User: The target is a bacterial C-type lysozyme inhibitor domain-containing protein.

Target sequence: MLKTIPILLAFGLISGPALAAQMEMSCENPRREYLATFDETTNTFKVQAEGADSFYIIKRIEDDGNGLILRGKTIKGGPDFAAYLGAKKRIEFIDGGEVIQTDPCK

Starting minibinder sequence: SEETLETAYQILQMLRNILRFNGGALSRSRLNDARELLKELDDIYEEEAEEDEEEEEEASGSGDESFSFADIRAEAAELREILEEIEAAESQ

Predicted structure:
């Protein structure tokens, strides 16, 4: 009878500090509050507003020394966006190269 | 519909990331995200697909598209099968 003895349990790919696989912000504009979640592992940016989930399209990820900046397009037909996940958390909405709205986040 | 095709391709990329790459670990939240993304692709197909399937791809002849709705649909179907296998394994 053979025992399955060599359990080379990979120590610990369990690094608790990698909690930043998802980065969630609570954002607001004059009309409502909403949640914005960046999942770094899946490269998705989800916005939960008015009882519905929407996924923004990430075109670029930058780091300007203050934290990550996600840039891309909102839902079909919407403006471009820039989401700042660092110290000054916010989402800027961009039309024609101009920021037309900035939603603060925390 | 060129913008729509690009949007569909980007959705496919998110599905790939969830179901094939970048984590292996599939939480309930990520599986739900995959379902929502597949539904969004289905909505795009319904808006774009009016012709029969026996109609060949548009004979525009330029041949510079490296992807098409048919290509995206085919891969999304494979990814849907992966999702369904994961769900079936959970019910076992």

All structures and binding outcomes here are predictions, with no measurements behind them.

Does changing the binder's Arg30 to Thr reduce binding?

Expert: Yes, it reduces predicted binding, so the starting design remains the running best. Arg30, on helix 2, forms a salt bridge with target Asp39 and rests against target Thr41 and Thr42. The variant has no reliable pose, but short, neutral threonine cannot supply that charge pair.

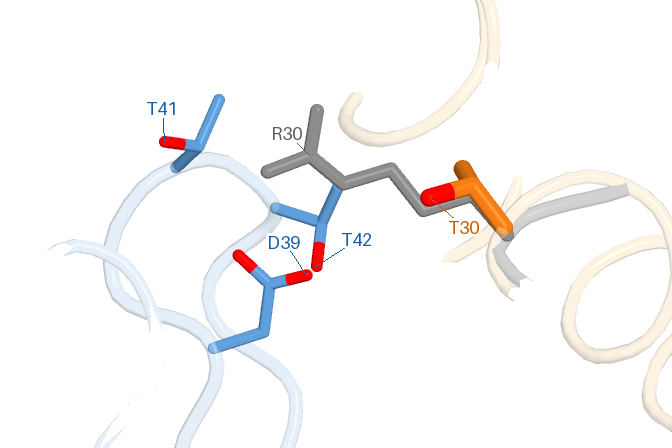
Arg30 to Thr overlaid on the earlier pose, with the old side chain gray, the new one orange, and target Asp39, Thr41 and Thr42 blue. Here and below, any dashes link polar atoms that lie close in one sampled model; the text counts only contacts that most of the models share.

User: Is Glu6 to Asp with Ile18 to Ala better, worse or a tie?

Expert: Far worse, as predicted. On helix 1, Glu6 pairs with target Lys59 and Ile18 lies against target Thr42. Shortening them may weaken both contacts, but the variant cannot be placed confidently, and neither substitution is isolated.

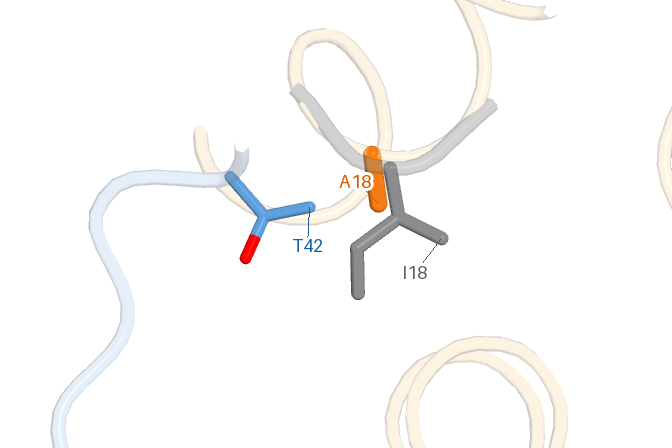
Ile18 to Ala overlaid on the earlier pose, beside target Thr42.

User: Gln10 to Asp with Ile86 to Val: keep or toss?

Expert: Keep; predicted binding improves, making this the running best. The pose shifts, and position 10 on helix 1 retains its contact with target Ile57 while gaining a salt bridge to target Lys59. Position 86, on helix 4, makes no lasting contact either way, so the new charge pair is the likelier cause.

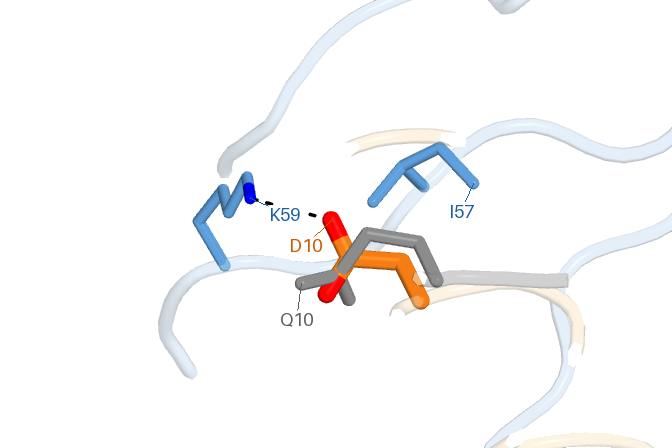
Gln10 to Asp with target Ile57 and Lys59.

User: Choose a label for Thr7 to Asp: beneficial, detrimental or neutral.

Expert: Neutral in the predictions, so it is not adopted. Thr7, on helix 1, grazes target Lys73 and Ile75. Aspartate adds a salt bridge to that lysine, but with no clear benefit.

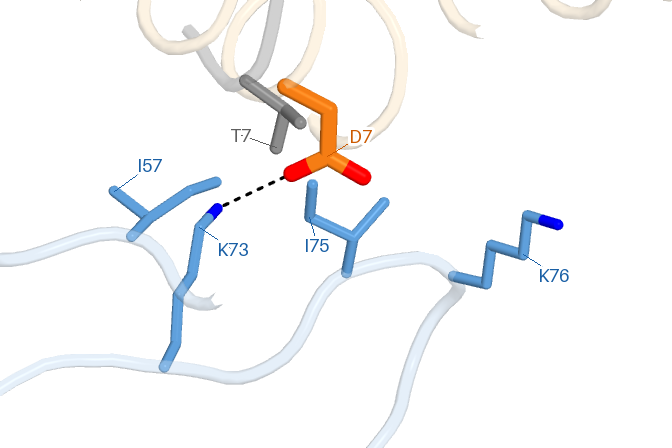
Thr7 to Asp with target Ile57, Lys73, Ile75 and Lys76.

User: Does Glu36 to Val reduce binding?

Expert: No, it increases predicted binding and joins the running best. Glu36, on helix 2, only brushes target Phe55, whereas valine settles against target Phe55 and Asp53. A nonpolar side chain probably suits the aromatic ring, and it removes a negative charge near the aspartate.

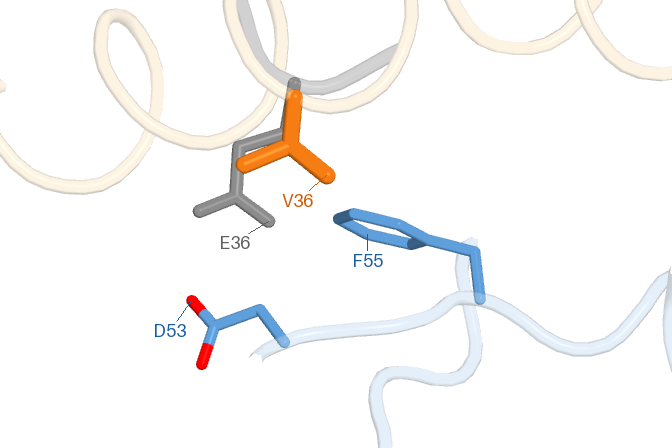
Glu36 to Val with target Asp53 and Phe55.

User: Tag Asp10 to Val, Ile18 to Gln and Leu37 to Phe together: better, worse or tie.

Expert: Far worse by prediction, with no dependable pose. Valine cannot keep Asp10's salt bridge to target Lys59, glutamine puts a polar group where Ile18 meets target Thr42, and phenylalanine adds bulk where Leu37 on helix 2 meets target Phe55. Any of these could contribute.

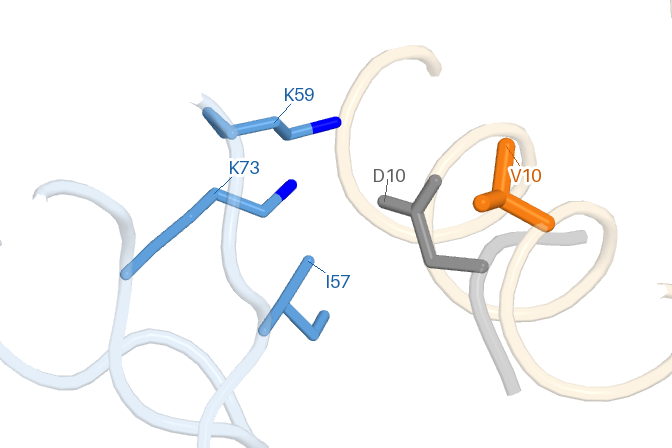
Asp10 to Val overlaid on the earlier pose, with target Ile57, Lys59 and Lys73.

User: Glu6 to Met, Ile18 to Leu and Arg30 to Leu: keep or toss?

Expert: Toss; modelled binding worsens greatly. Leu18 still meets target Thr42, but Met6 and Leu30 give up the salt bridges to target Lys59 and Asp39. A new bridge from binder Glu47 to target Lys76 apparently cannot compensate.

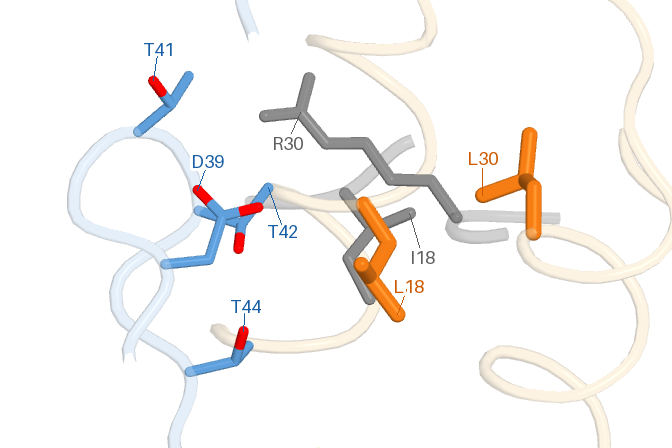
Arg30 to Leu and Ile18 to Leu with target Asp39, Thr41, Thr42 and Thr44.

User: Is Glu6 to Asp alone beneficial, detrimental or neutral?

Expert: Neutral for predicted binding, so Glu6 stays. The bridge to target Lys59 disappears, while binder Thr7 gains a hydrogen bond to target Lys73. This points to Ile18 to Ala as the trouble in the earlier pair, although the binder has since changed.

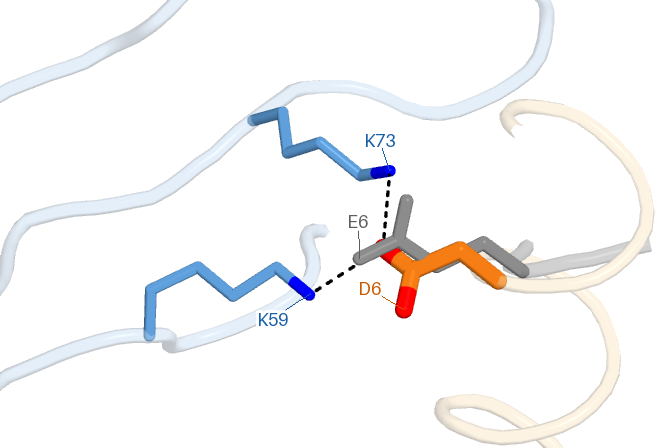
Glu6 to Asp with target Lys59 and Lys73.

User: Do Thr7 to Asp, Glu40 to Gln and Glu55 to Gly together reduce binding?

Expert: No, predicted binding increases, and all three enter the running best. Asp7 turns glancing contacts into salt bridges with target Lys59 and Lys73, and both it and binder Ile11 rest on target Ile57. On helix 2, position 40 trades a bridge to target Lys76 for packing against target Phe55 and a hydrogen bond to its backbone. Loop position 55 of the binder makes no steady contact.

Meanwhile, binder Glu6 loses its bridge to target Lys59, and binder Arg30 leaves target Thr42. Since Asp7 alone ties in an earlier background, the gain may depend on Gln40 or on the combination.

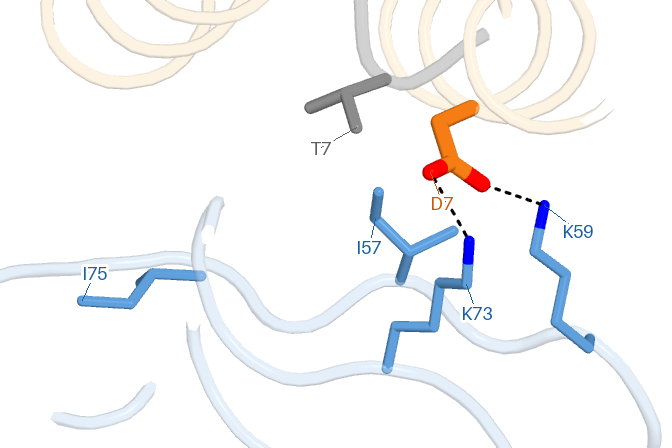
Thr7 to Asp with target Ile57, Lys59, Lys73 and Ile75.

User: Better, worse or tie for Leu38 to Phe, Glu57 to Val and Ala59 to Glu?

Expert: Better, as computed, and this becomes the running best. Binder position 38 on helix 2 and positions 57 and 59 on helix 3 have no stable target contact before or after, and binder Asn32 loses a hydrogen bond to target Asp53. The contacts do not explain the gain.

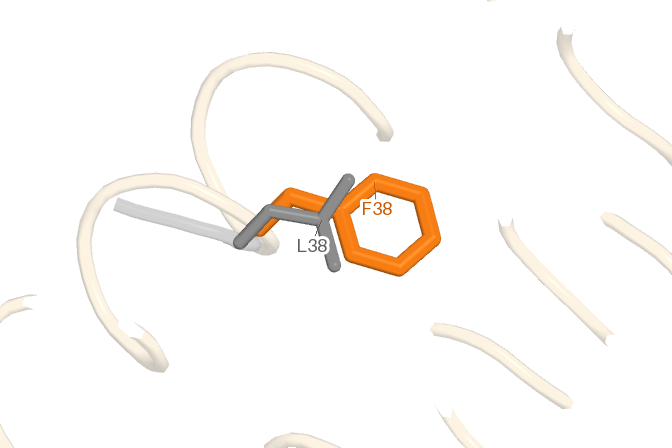
Leu38 to Phe, with no target residue close enough to draw.

User: Leu5 to Val with Leu26 to Pro: keep or toss?

Expert: Either; predicted binding is about the same, and the running best stands. Neither position 5 on helix 1 nor loop position 26 engages the target, before or after.

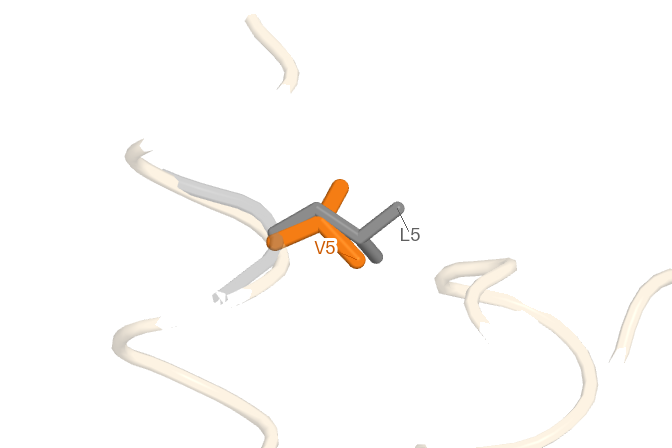
Leu5 to Val, with no target residue nearby.

User: Label Arg30 to Asn with Glu47 to Arg: beneficial, detrimental or neutral.

Expert: Neutral by prediction, so neither is retained. Asn30 loses the bridge to target Asp39, while position 47 on helix 2 lies against target Lys76 with either charge. Arg30 may matter less now that the interface has other anchors.

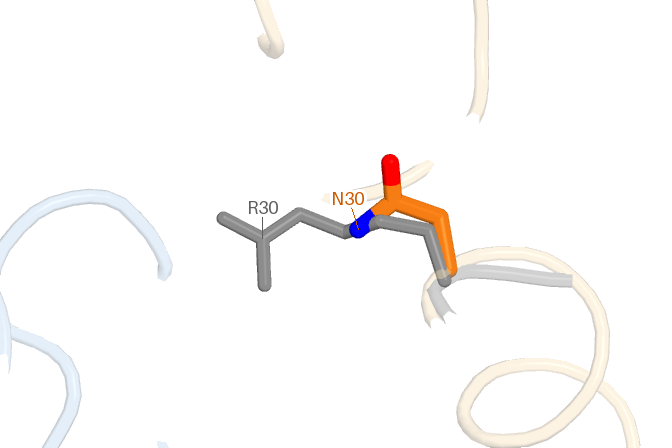
Arg30 to Asn, with the old binder overlaid on the new pose and no target residue nearby.

User: Do Asp7 to Glu, Asn17 to Gln and Leu37 to Tyr reduce binding?

Expert: Yes, predicted binding falls sharply, and no convincing pose emerges. Asp7 bridges two target lysines, Asn17 on helix 1 hydrogen-bonds to the backbone of target Thr42, and Leu37 meets target Phe55. All three replacements are larger and may spoil a close fit.

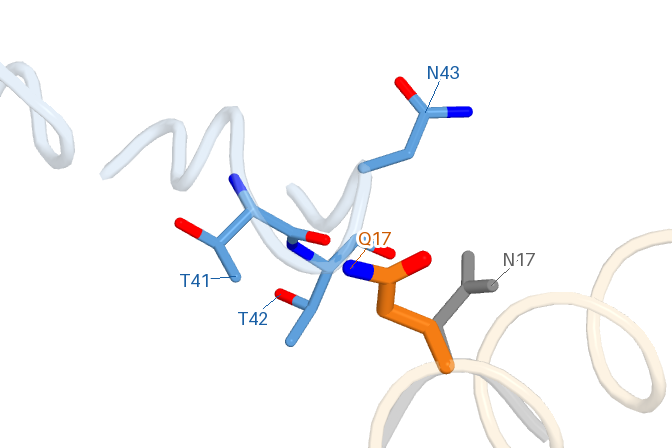
Asn17 to Gln overlaid on the earlier pose, with target Thr41, Thr42 and Asn43.

User: Tag Thr4 to Tyr with Asp33 to Phe: better, worse or tie.

Expert: Far worse in the predictions, with an uncertain pose. Thr4, on helix 1, has no steady contact, but Asp33, on helix 2, pairs with target Lys46 and touches target Phe55. Losing that acid is the likelier cause, even though it sits near the like charge of target Asp53.

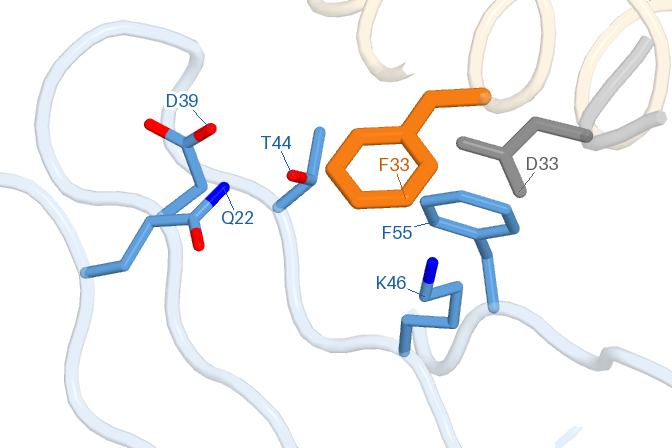
Asp33 to Phe with target Gln22, Asp39, Thr44, Lys46 and Phe55.

User: Asp10 to Arg, Met14 to Ser and Asp33 to Met: keep or toss?

Expert: Toss; expected binding drops steeply. Positions 10 and 33 lose their bridges to target Lys59 and Lys46, and position 14 on helix 1 leaves target Thr44. Binder Asn17 also loses its hydrogen bond, and binder Val36 its contact with target Asp53. New hydrogen bonds from Arg10 and Ser14 to the target backbone at Lys59 and Asn43 seem a poor exchange.

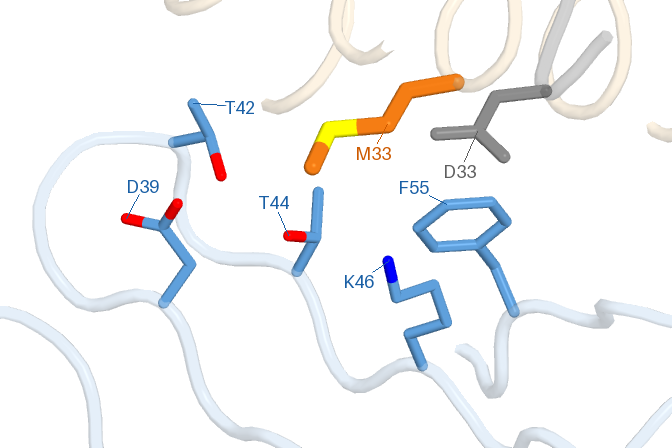
Asp33 to Met with target Asp39, Thr42, Thr44, Lys46 and Phe55.

User: Are Asn17 to Tyr, Asp33 to Glu and Glu47 to Tyr together beneficial, detrimental or neutral?

Expert: Strongly detrimental, as modelled, with no trustworthy pose. The original residues contact target Thr42, Lys46 and Lys76, respectively. Glu33 preserves the charge, so its extra length or the bulky tyrosines may be responsible.

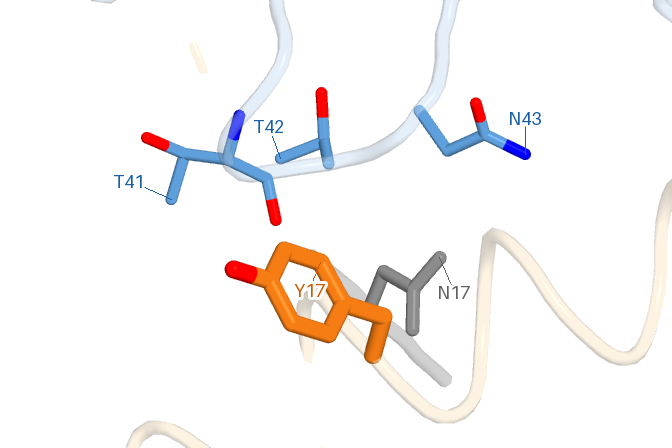
Asn17 to Tyr overlaid on the earlier pose, with target Thr41, Thr42 and Asn43.

User: Do Glu6 to Asp, Ala25 to Asn and Arg30 to Ser reduce binding?

Expert: No, predicted binding holds, and the running best is unchanged. Position 6 only skims target Lys59 either way, and loop position 25 stays off the interface. Ser30 drops the bridge to target Asp39, again suggesting that it is now dispensable.

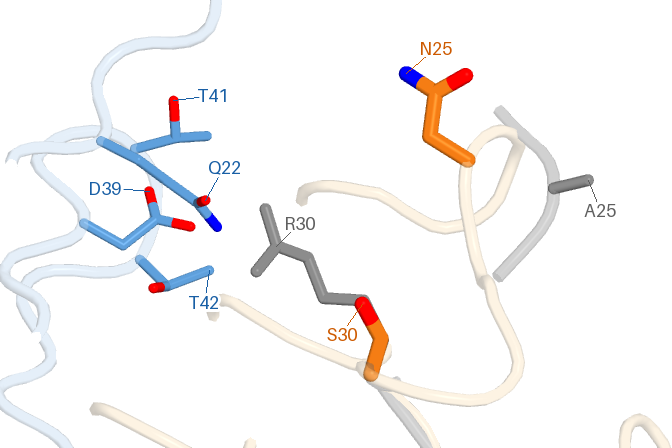
Arg30 to Ser and Ala25 to Asn with target Gln22, Asp39, Thr41 and Thr42.

User: Is Phe69 to Leu with Glu78 to Val better, worse or a tie?

Expert: Worse by prediction, so both are dropped. These helix 4 positions make no consistent target contact in either form, so contacts do not explain the loss. An effect on the binder's own fold is possible.

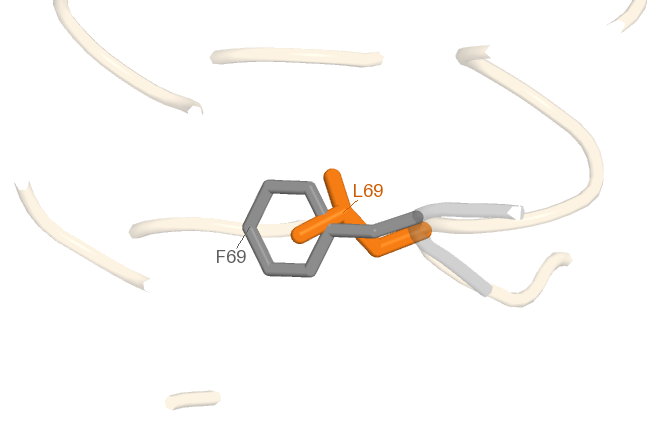
Phe69 to Leu, with no target residue within range.

User: Phe21 to Ala with Glu58 to Ser: keep or toss?

Expert: Either; computed binding hardly changes, so the running best stays. Position 21 on helix 1 and position 58 on helix 3 have no steady hold on the target, before or after.

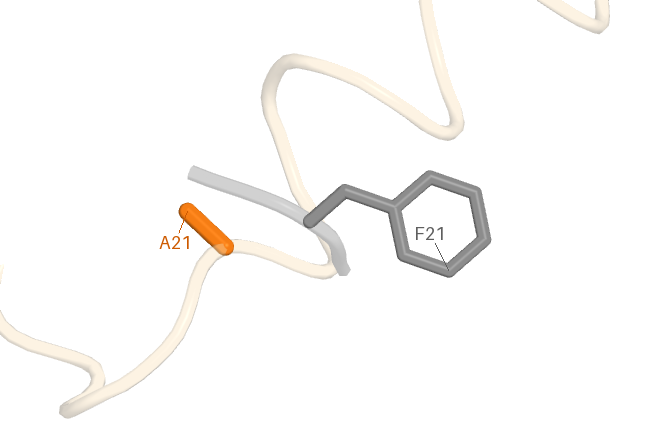
Phe21 to Ala, with no target residue close by.

User: Which design is best overall, and what does this target want?

Expert: The best carries Thr7 to Asp, Gln10 to Asp, Glu36 to Val, Leu38 to Phe, Glu40 to Gln, Glu55 to Gly, Glu57 to Val, Ala59 to Glu and Ile86 to Val. It is predicted to bind far better than the start, with a confidently modelled interface.

Its sequence: SEETLEDAYDILQMLRNILRFNGGALSRSRLNDARVLFKQLDDIYEEEAEEDEEGEVEESGSGDESFSFADIRAEAAELREILEEVEAAESQ

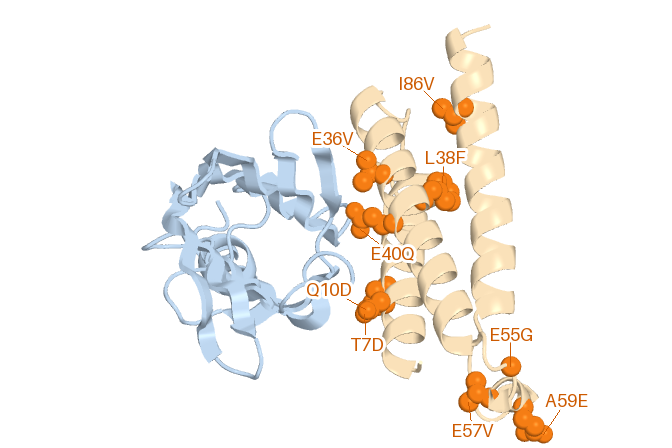
The final complex, with the target pale blue, the binder pale orange and side chains that differ from the start as orange spheres.

The predictions favor short acids facing the target's lysines: binder Asp7 and Asp10 at the patch formed by target Lys59 and Lys73, and binder Asp33 at target Lys46. They also favor nonpolar packing, with binder Ile11, Met14 and Ile18 on target Ile57, Thr44 and Thr42, and binder Val36 and Leu37 on target Phe55. The binder's neutral amides, Asn17 and Gln40, reach the target backbone at Thr42 and Phe55.

They disfavor removing the acids at binder positions 10 and 33, enlarging residues 17, 33 or 37, and making 14 or 18 small or polar, although all of this evidence comes from combined substitutions. Binder Arg30 matters at first but appears replaceable once other contacts develop. Positions away from the interface also deserve care, since changes there can move predicted binding in either direction.